Q: How does the starting nanobody sit on its target, a STAS domain-containing protein from Rhodospirillales?

Target: MDYAFTTIEGCDGILLSGRCTYEDGTRFHDMLRDWDFAASPKVPIDLRFVTFIDSAAIGMMFILANRCREAGGHIIASGAAPHILRALRRAALDRYMEFR

Starting binder: DVQLVESGGGLVQAGGSLRLSCAASGFTGDVLFEYWGRQAPGKGREWVSGILLKDDEIAYASSVKGRFTISRDNAKNTLYLQMNNLKPEDTALYYCVKNVADDEDDLLGGGSTNYWGQGTQVTVSS

Predicted structure:
């Protein structure tokens, strides 16, 4: 997994790329450490470059969503390929973030 | 058989420009996307800019938007990164990534594999 802080429709957001798996725990924690949850109530996430996601990485997405909610914000995730979107919906992550 | 070879790195003064190239060979599957990443000493990898091959949509990290331009030459199977107005914080090992469908069935939403280049060093002095 690689990531970038980017601008999506005028908002500071996050882009994820590649295979998001249990092996990416350190990189995910670094991303969470460096993101200012208090400054950005809306967090757009670009999933167009994500090719695979396992259950551990979905758990990390739940952590991200909870951190956003605790700061009074929410996540809008966009561009997931059909198989990625199916995995996220099967895990009920759509109850914790908006998918577009 | 599969190779990604970056070139065009070097030492440049702040405000200068470089053009990176990533020549690809030996790929037989469908390419889904390509991107540039970078890694500064003692820091994690940063995604810089990428292209989705199905519709040629481009994305940039906020840190490089307006200064860097990604492009492809399909005939040469080469990815480019034009870097303008370089800053010392752009100093990093720059690498290209090509994402390829694992087989023809993966075009219907299956798996894919990232292939990585070795990288080319960019050093920006003040």
């Amino acid at each position: 997994m690689d990531y970038a802080f980017t601008t999506i429709e005028g908002c500071d957001g996050i882009l994820l790329s590649g295979r998001c798996t249990y092996e990416d725990g350190t990189r995910f924690h670094d991303m969470l450490r460096d993101w200012d949850f208090a400054a950005s109530p809306k967090v757009p996430i670009d999933l167009r470059f994500v090719t695979f996601i396992d259950s551990a990485a979905i758990g990390m997405m739940f952590i991200l969503a909870n951190r956003c909610r605790e700061a009074g914000g929410h996540i809008i995730a966009s561009g997931a390929a059909p198989h990625i979107l199916r995995a996220l919906r099967r895990a009920a992550l759509d109850r914790y973030m908006e998918f577009r | 058989d599969v190779q990604l070879v970056e070139s065009g790195g070097g030492l440049v003064q702040a405000g200068g420009s470089l053009r990176l190239s990533c020549a690809a060979s030996g790929f037989t599957g469908d390419v889904l996307f390509e991107y540039w990443g970078r890694q500064a000493p003692g820091k994690g990898r940063e995604w810089v800019s990428g292209i989705l091959l199905k519709d040629d949509e481009i994305a940039y990290a906020s840190s490089v938007k307006g200064r860097f331009t990604i492009s492809r030459d399909n005939a040469k199977n080469t990815l480019y990164l034009q870097m303008n107005n370089l800053k010392p914080e752009d100093t990093a090992l720059y690498y290209c990534v090509k994402n390829v469908a694992d087989d023809e069935d993966d075009l219907l939403g299956g798996g894919s594999t990232n292939y990585w280049g070795q990288g080319t060093q960019v050093t920006v002095s003040s």

A: Structures and binding changes alike are computational predictions, not measurements. Numbering is sequential along each chain. The binder's framework lies along a target strand, with W47 and S62 making backbone hydrogen bonds to Y3 and F5. Binder residues F33, W47 and L52 surround target F49, while R45 and E57 form salt bridges with target D2 and R48. CDR3 reaches target T51 and H83.

Q: Does G109S, in CDR3, reduce predicted binding?

A: No, binding holds. Glycine's backbone hydrogen bond to target H83 fades to a glancing contact, so that bond seems dispensable.

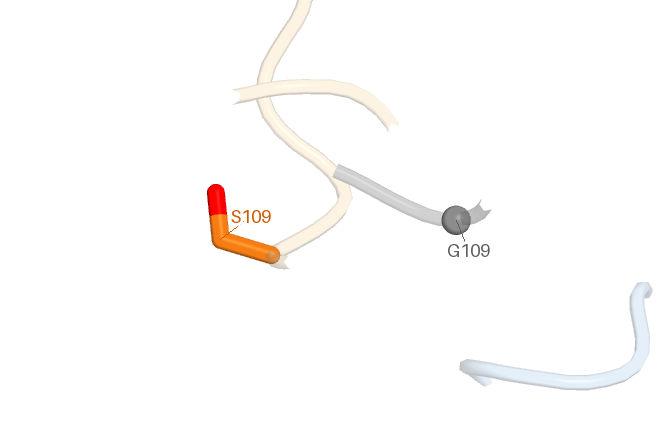
G109S, old binder overlaid on the new pose, in the close-up colours: old side chain gray, new orange, target residues blue (none near enough here). Here and below, any dashes link polar atoms that lie close in one sampled model; some don't hold up in repeat predictions, and the text doesn't count them.

Q: Is S112P, also in CDR3, expected to bind better or worse?

A: About the same. Proline trades serine's hydrogen bond to target T51 for packing, which may compensate.

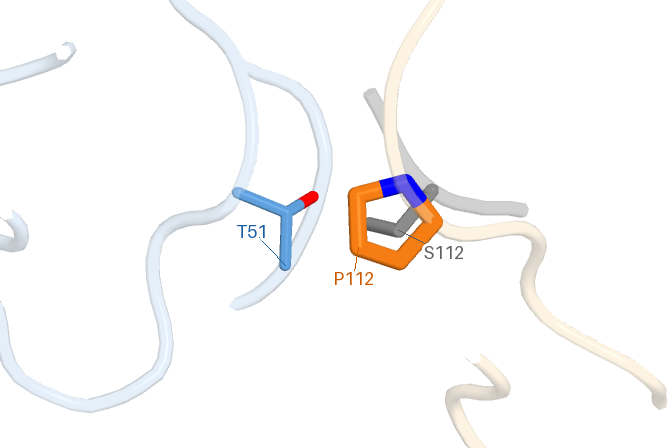
S112P beside target T51.

Q: Where does L52N, in CDR2, land relative to the incumbent, the best design so far?

A: Below it in predicted binding. Leucine rests against target R48 and F49, whereas polar asparagine only grazes them, probably leaving the aromatic ring less covered.

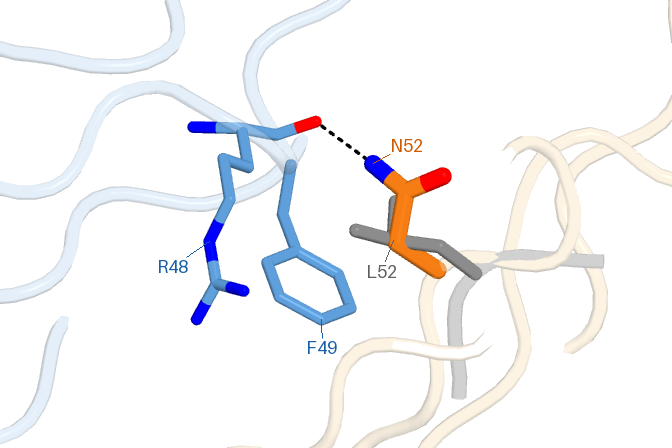
L52N with target R48 and F49.

Q: What would you anticipate from Y35R+N99T+S112Y?

A: A large predicted decline. In the incumbent, CDR1's Y35 hydrogen-bonds to target D2, while CDR3's S112 bonds to target T51 and N99 skims it. The candidate has no reliable placement, so no single swap can be blamed.

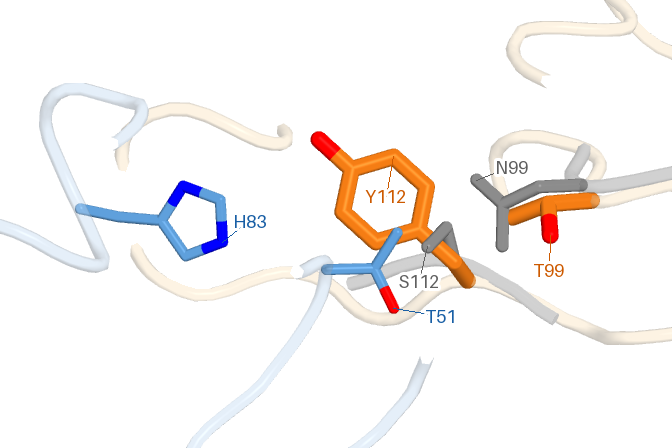
S112Y and N99T with target T51 and H83.

Q: Does F33W+N99Y+G109H weaken predicted binding?

A: No, it holds. In CDR1, tryptophan keeps phenylalanine's contacts with target F49 and T51, adding G18 and a hydrogen bond to F49's backbone. Y99 leans on target T51, while H109 loses the bond to H83. Extra contacts bring no net gain.

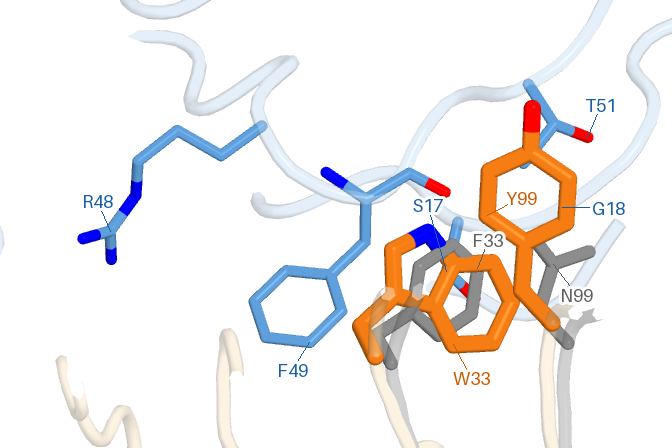
F33W and N99Y near target G18, F49 and T51.

Q: Should I expect better or worse binding from G50M+L52W+N114T?

A: Far worse. The incumbent's G50 and L52 sit by target F49, and CDR3's N114 brushes target G18. Two larger CDR2 side chains might crowd F49, but the model cannot place this candidate with confidence.

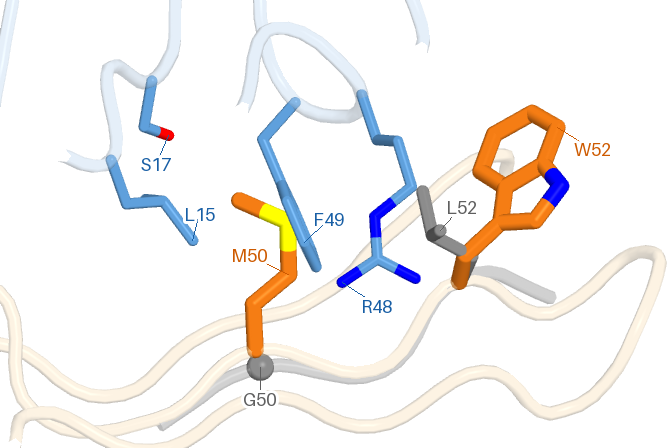
L52W and G50M, overlaid on the earlier pose, with target L15, S17, R48 and F49.

Q: Where does I58T, in CDR2, land?

A: Above the incumbent in predicted binding, and it replaces it. Both side chains only skim target R48, but framework K65 gains a hydrogen bond to the backbone of target T7. The benefit may therefore be indirect.

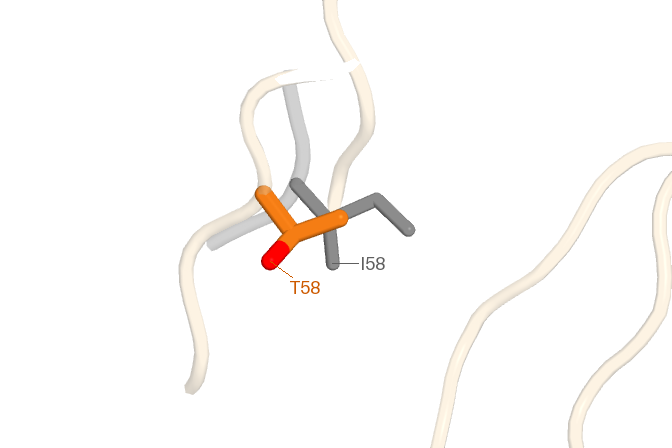
I58T, with no target residue near enough to draw.

Q: What outcome would you expect from L107Y?

A: Essentially no predicted change. Neither side chain at this CDR3 position makes lasting contact with the target.

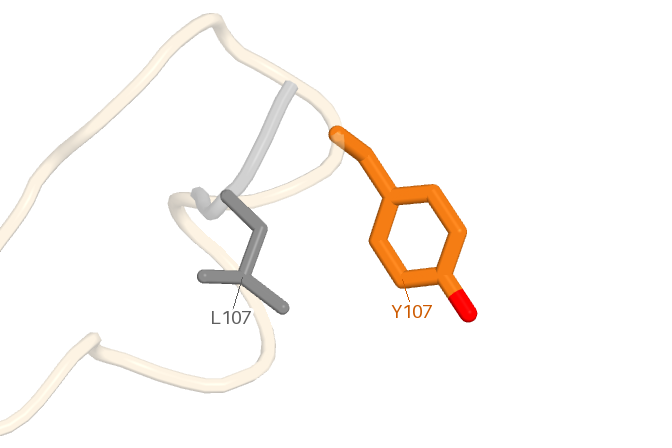
L107Y, old binder overlaid on the new pose, with no target residue in range.

Q: Does L52P+T58I reduce predicted binding?

A: Yes. Proline still meets target R48 and F49, and binder D55 takes over E57's salt bridge to R48. However, the hydrogen bonds from binder Y35 to target D2 and from K65 to T7 disappear. Undoing the helpful I58T plausibly contributes, so proline's share is unclear.

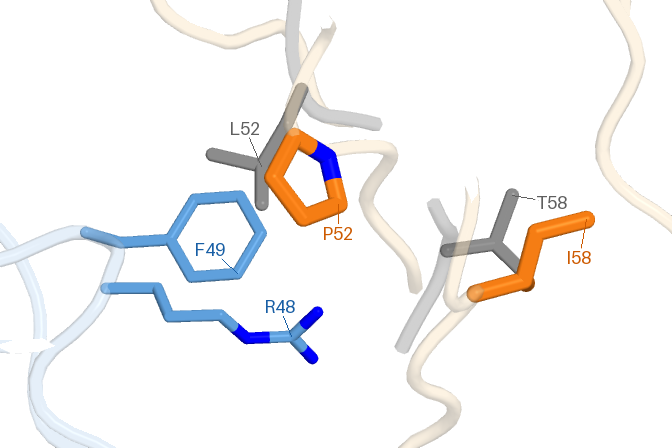
L52P and T58I with target R48 and F49.

Q: I'm considering ordering N99A+L107Y+N114D. Is it predicted to bind better or worse?

A: Better, making it the incumbent. A99 gives up a faint contact with target T51, which binder S112 now presses against. D114 edges toward target G18 and R19, where its negative charge may suit the arginine. Y107 stays clear and was neutral alone, which points toward the other swaps without separating them.

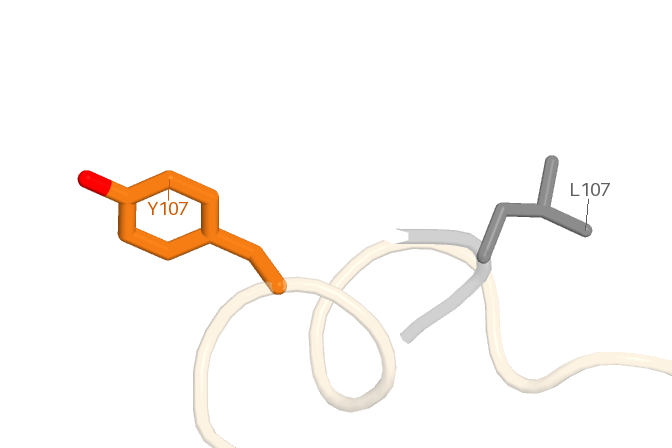
L107Y, one of the three swaps, with the old binder overlaid on the new pose and no target residue in range.

Q: Where does L52P+G110R+S112V fall?

A: Far below the incumbent in predicted binding. P52 keeps its neighbours, but R110 loses glycine's light contacts with target T51, F52 and H83. V112 lies against T51 and H83 without serine's hydrogen bonds to target R19 and T51. Binder W47 and K65 also lose hydrogen bonds, and new packing by F33 and Y35 apparently cannot compensate.

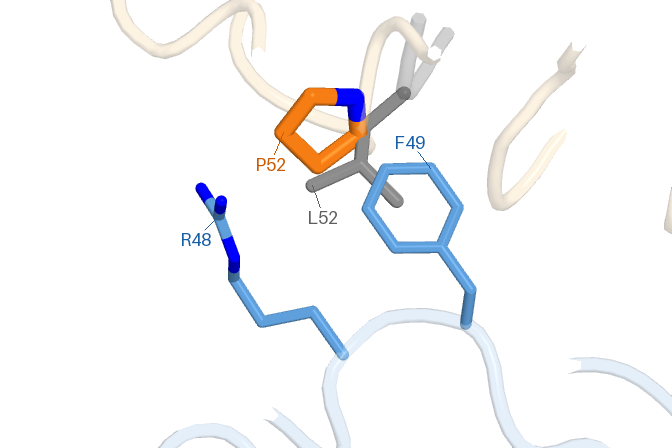
L52P with target R48 and F49.

Q: What would you anticipate from A101Y+D103E?

A: A predicted decline. Neither CDR3 position steadily contacts the target, before or after, and binder Y35 and W47 even gain interactions. The contacts don't explain this result.

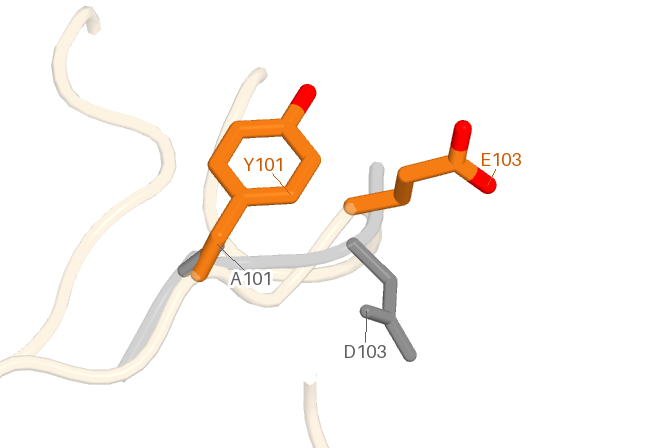
A101Y and D103E, with no target residue close enough to show.

Q: Does G50K+L52G+T58V reduce predicted binding?

A: Yes, sharply. These CDR2 swaps remove the leucine covering target R48 and F49, add a long charged chain nearby and replace the helpful threonine. Any could matter, and no dependable pose emerges.

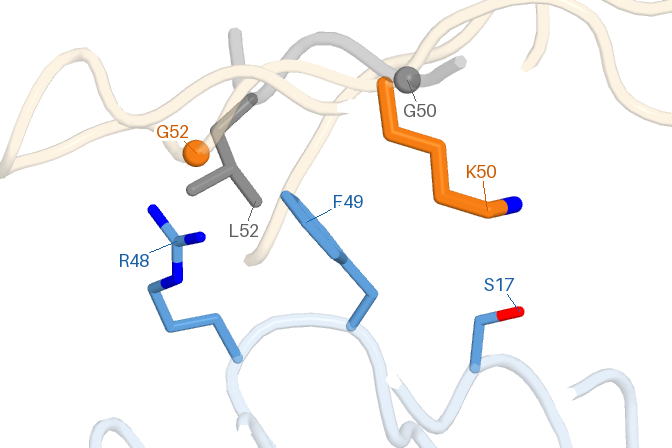
G50K and L52G with target S17, R48 and F49.

Q: Is L52V+S112T expected to bind better or worse?

A: Far worse, despite looking conservative. Valine still contacts target R48 and F49. Threonine stays against target T51 but loses serine's hydrogen bonds to it and to R19. Both swaps add branching next to the backbone, which may fit poorly, though neither is isolated.

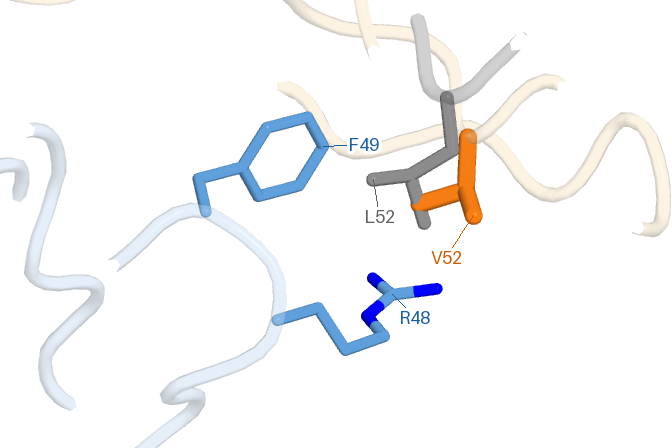
L52V with target R48 and F49.

Q: Where does L52N land against the current incumbent?

A: Below it again in predicted binding. Asparagine now hydrogen-bonds to the backbone of target R48, but that seems a poor substitute for leucine's nonpolar fit against R48 and F49.

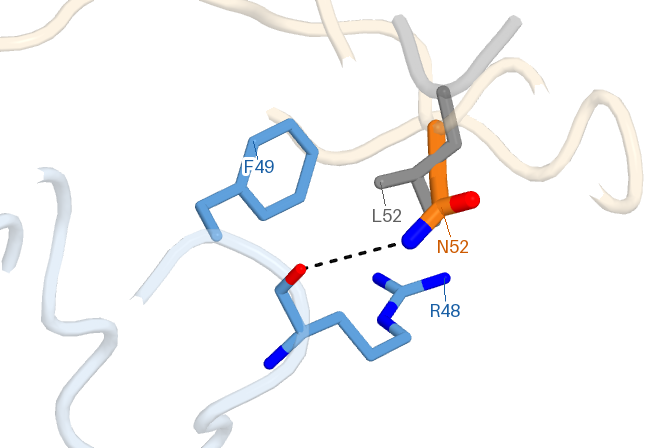
L52N beside target R48 and F49.

Q: What would you expect from Y35R+G109H?

A: A predicted improvement, and it becomes the incumbent. Arginine turns tyrosine's hydrogen bond with target D2 into a salt bridge, and binder R45 nestles against D2 too. Position 109 only brushes target H83 either way. Charge pairing is the likelier cause, although Y35R is never tested alone and earlier fared badly with different partners.

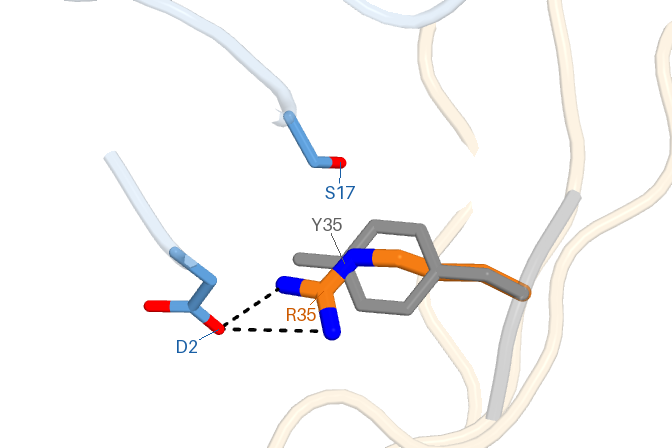
Y35R with target D2 and S17.

Q: Does F33L+Y107E+S112A reduce predicted binding?

A: No, it holds, and the incumbent stays. L33 keeps target F49 but loses T51, and E107 drops a faint contact with target H83. A112 cannot hydrogen-bond to T51 through its side chain, yet retains the packing and the backbone bond to target R19. Binder G111 also loses its backbone bond to T51, suggesting some slack here.

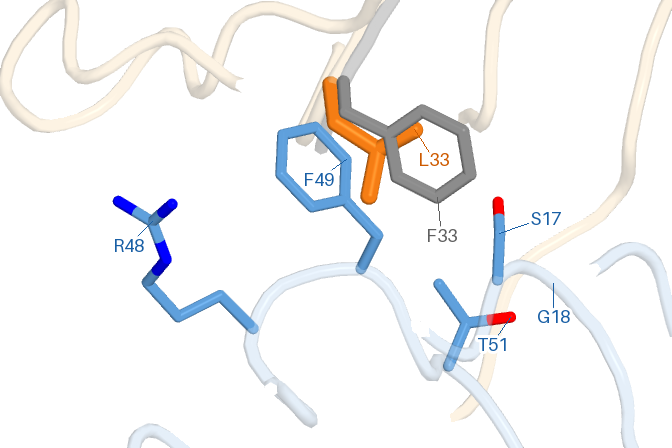
F33L near target F49 and T51.

Q: Which design is best overall?

A: The one carrying Y35R+I58T+N99A+L107Y+G109H+N114D. It is predicted to bind far better than the start, with a confidently modelled interface.

Final binder: DVQLVESGGGLVQAGGSLRLSCAASGFTGDVLFERWGRQAPGKGREWVSGILLKDDETAYASSVKGRFTISRDNAKNTLYLQMNNLKPEDTALYYCVKAVADDEDDYLHGGSTDYWGQGTQVTVSS

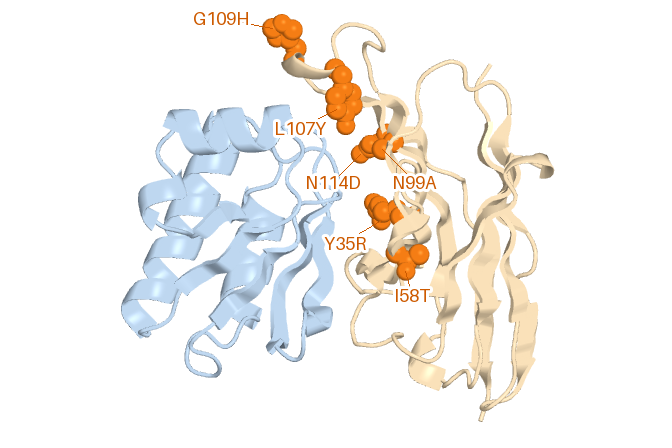
The final complex, target pale blue and binder pale orange, with changed side chains as orange spheres.

Q: What does this target want from a binder?

A: The predictions favor nonpolar cover for target F49, supplied by binder F33, W47 and L52. Position 33 accepts tryptophan or leucine in combinations, but every candidate replacing L52 falls behind, though only asparagine is tested alone.

They also favor complementary charges: binder R35 and R45 at target D2, E57 at target R48, and possibly D114 near target R19. Binder Y60, S62 and K65 hydrogen-bond along target F5 to T7, with threonine preferred over isoleucine at binder position 58.

Beside target T51, binder position 112 appears to suit serine, alanine or proline, while valine, threonine and tyrosine occur only in much poorer combinations. Binder positions 107 and 109 look permissive. Avoid asparagine at 52, and be wary of enlarging the binder's G50 or G110, although that evidence comes only from combined swaps.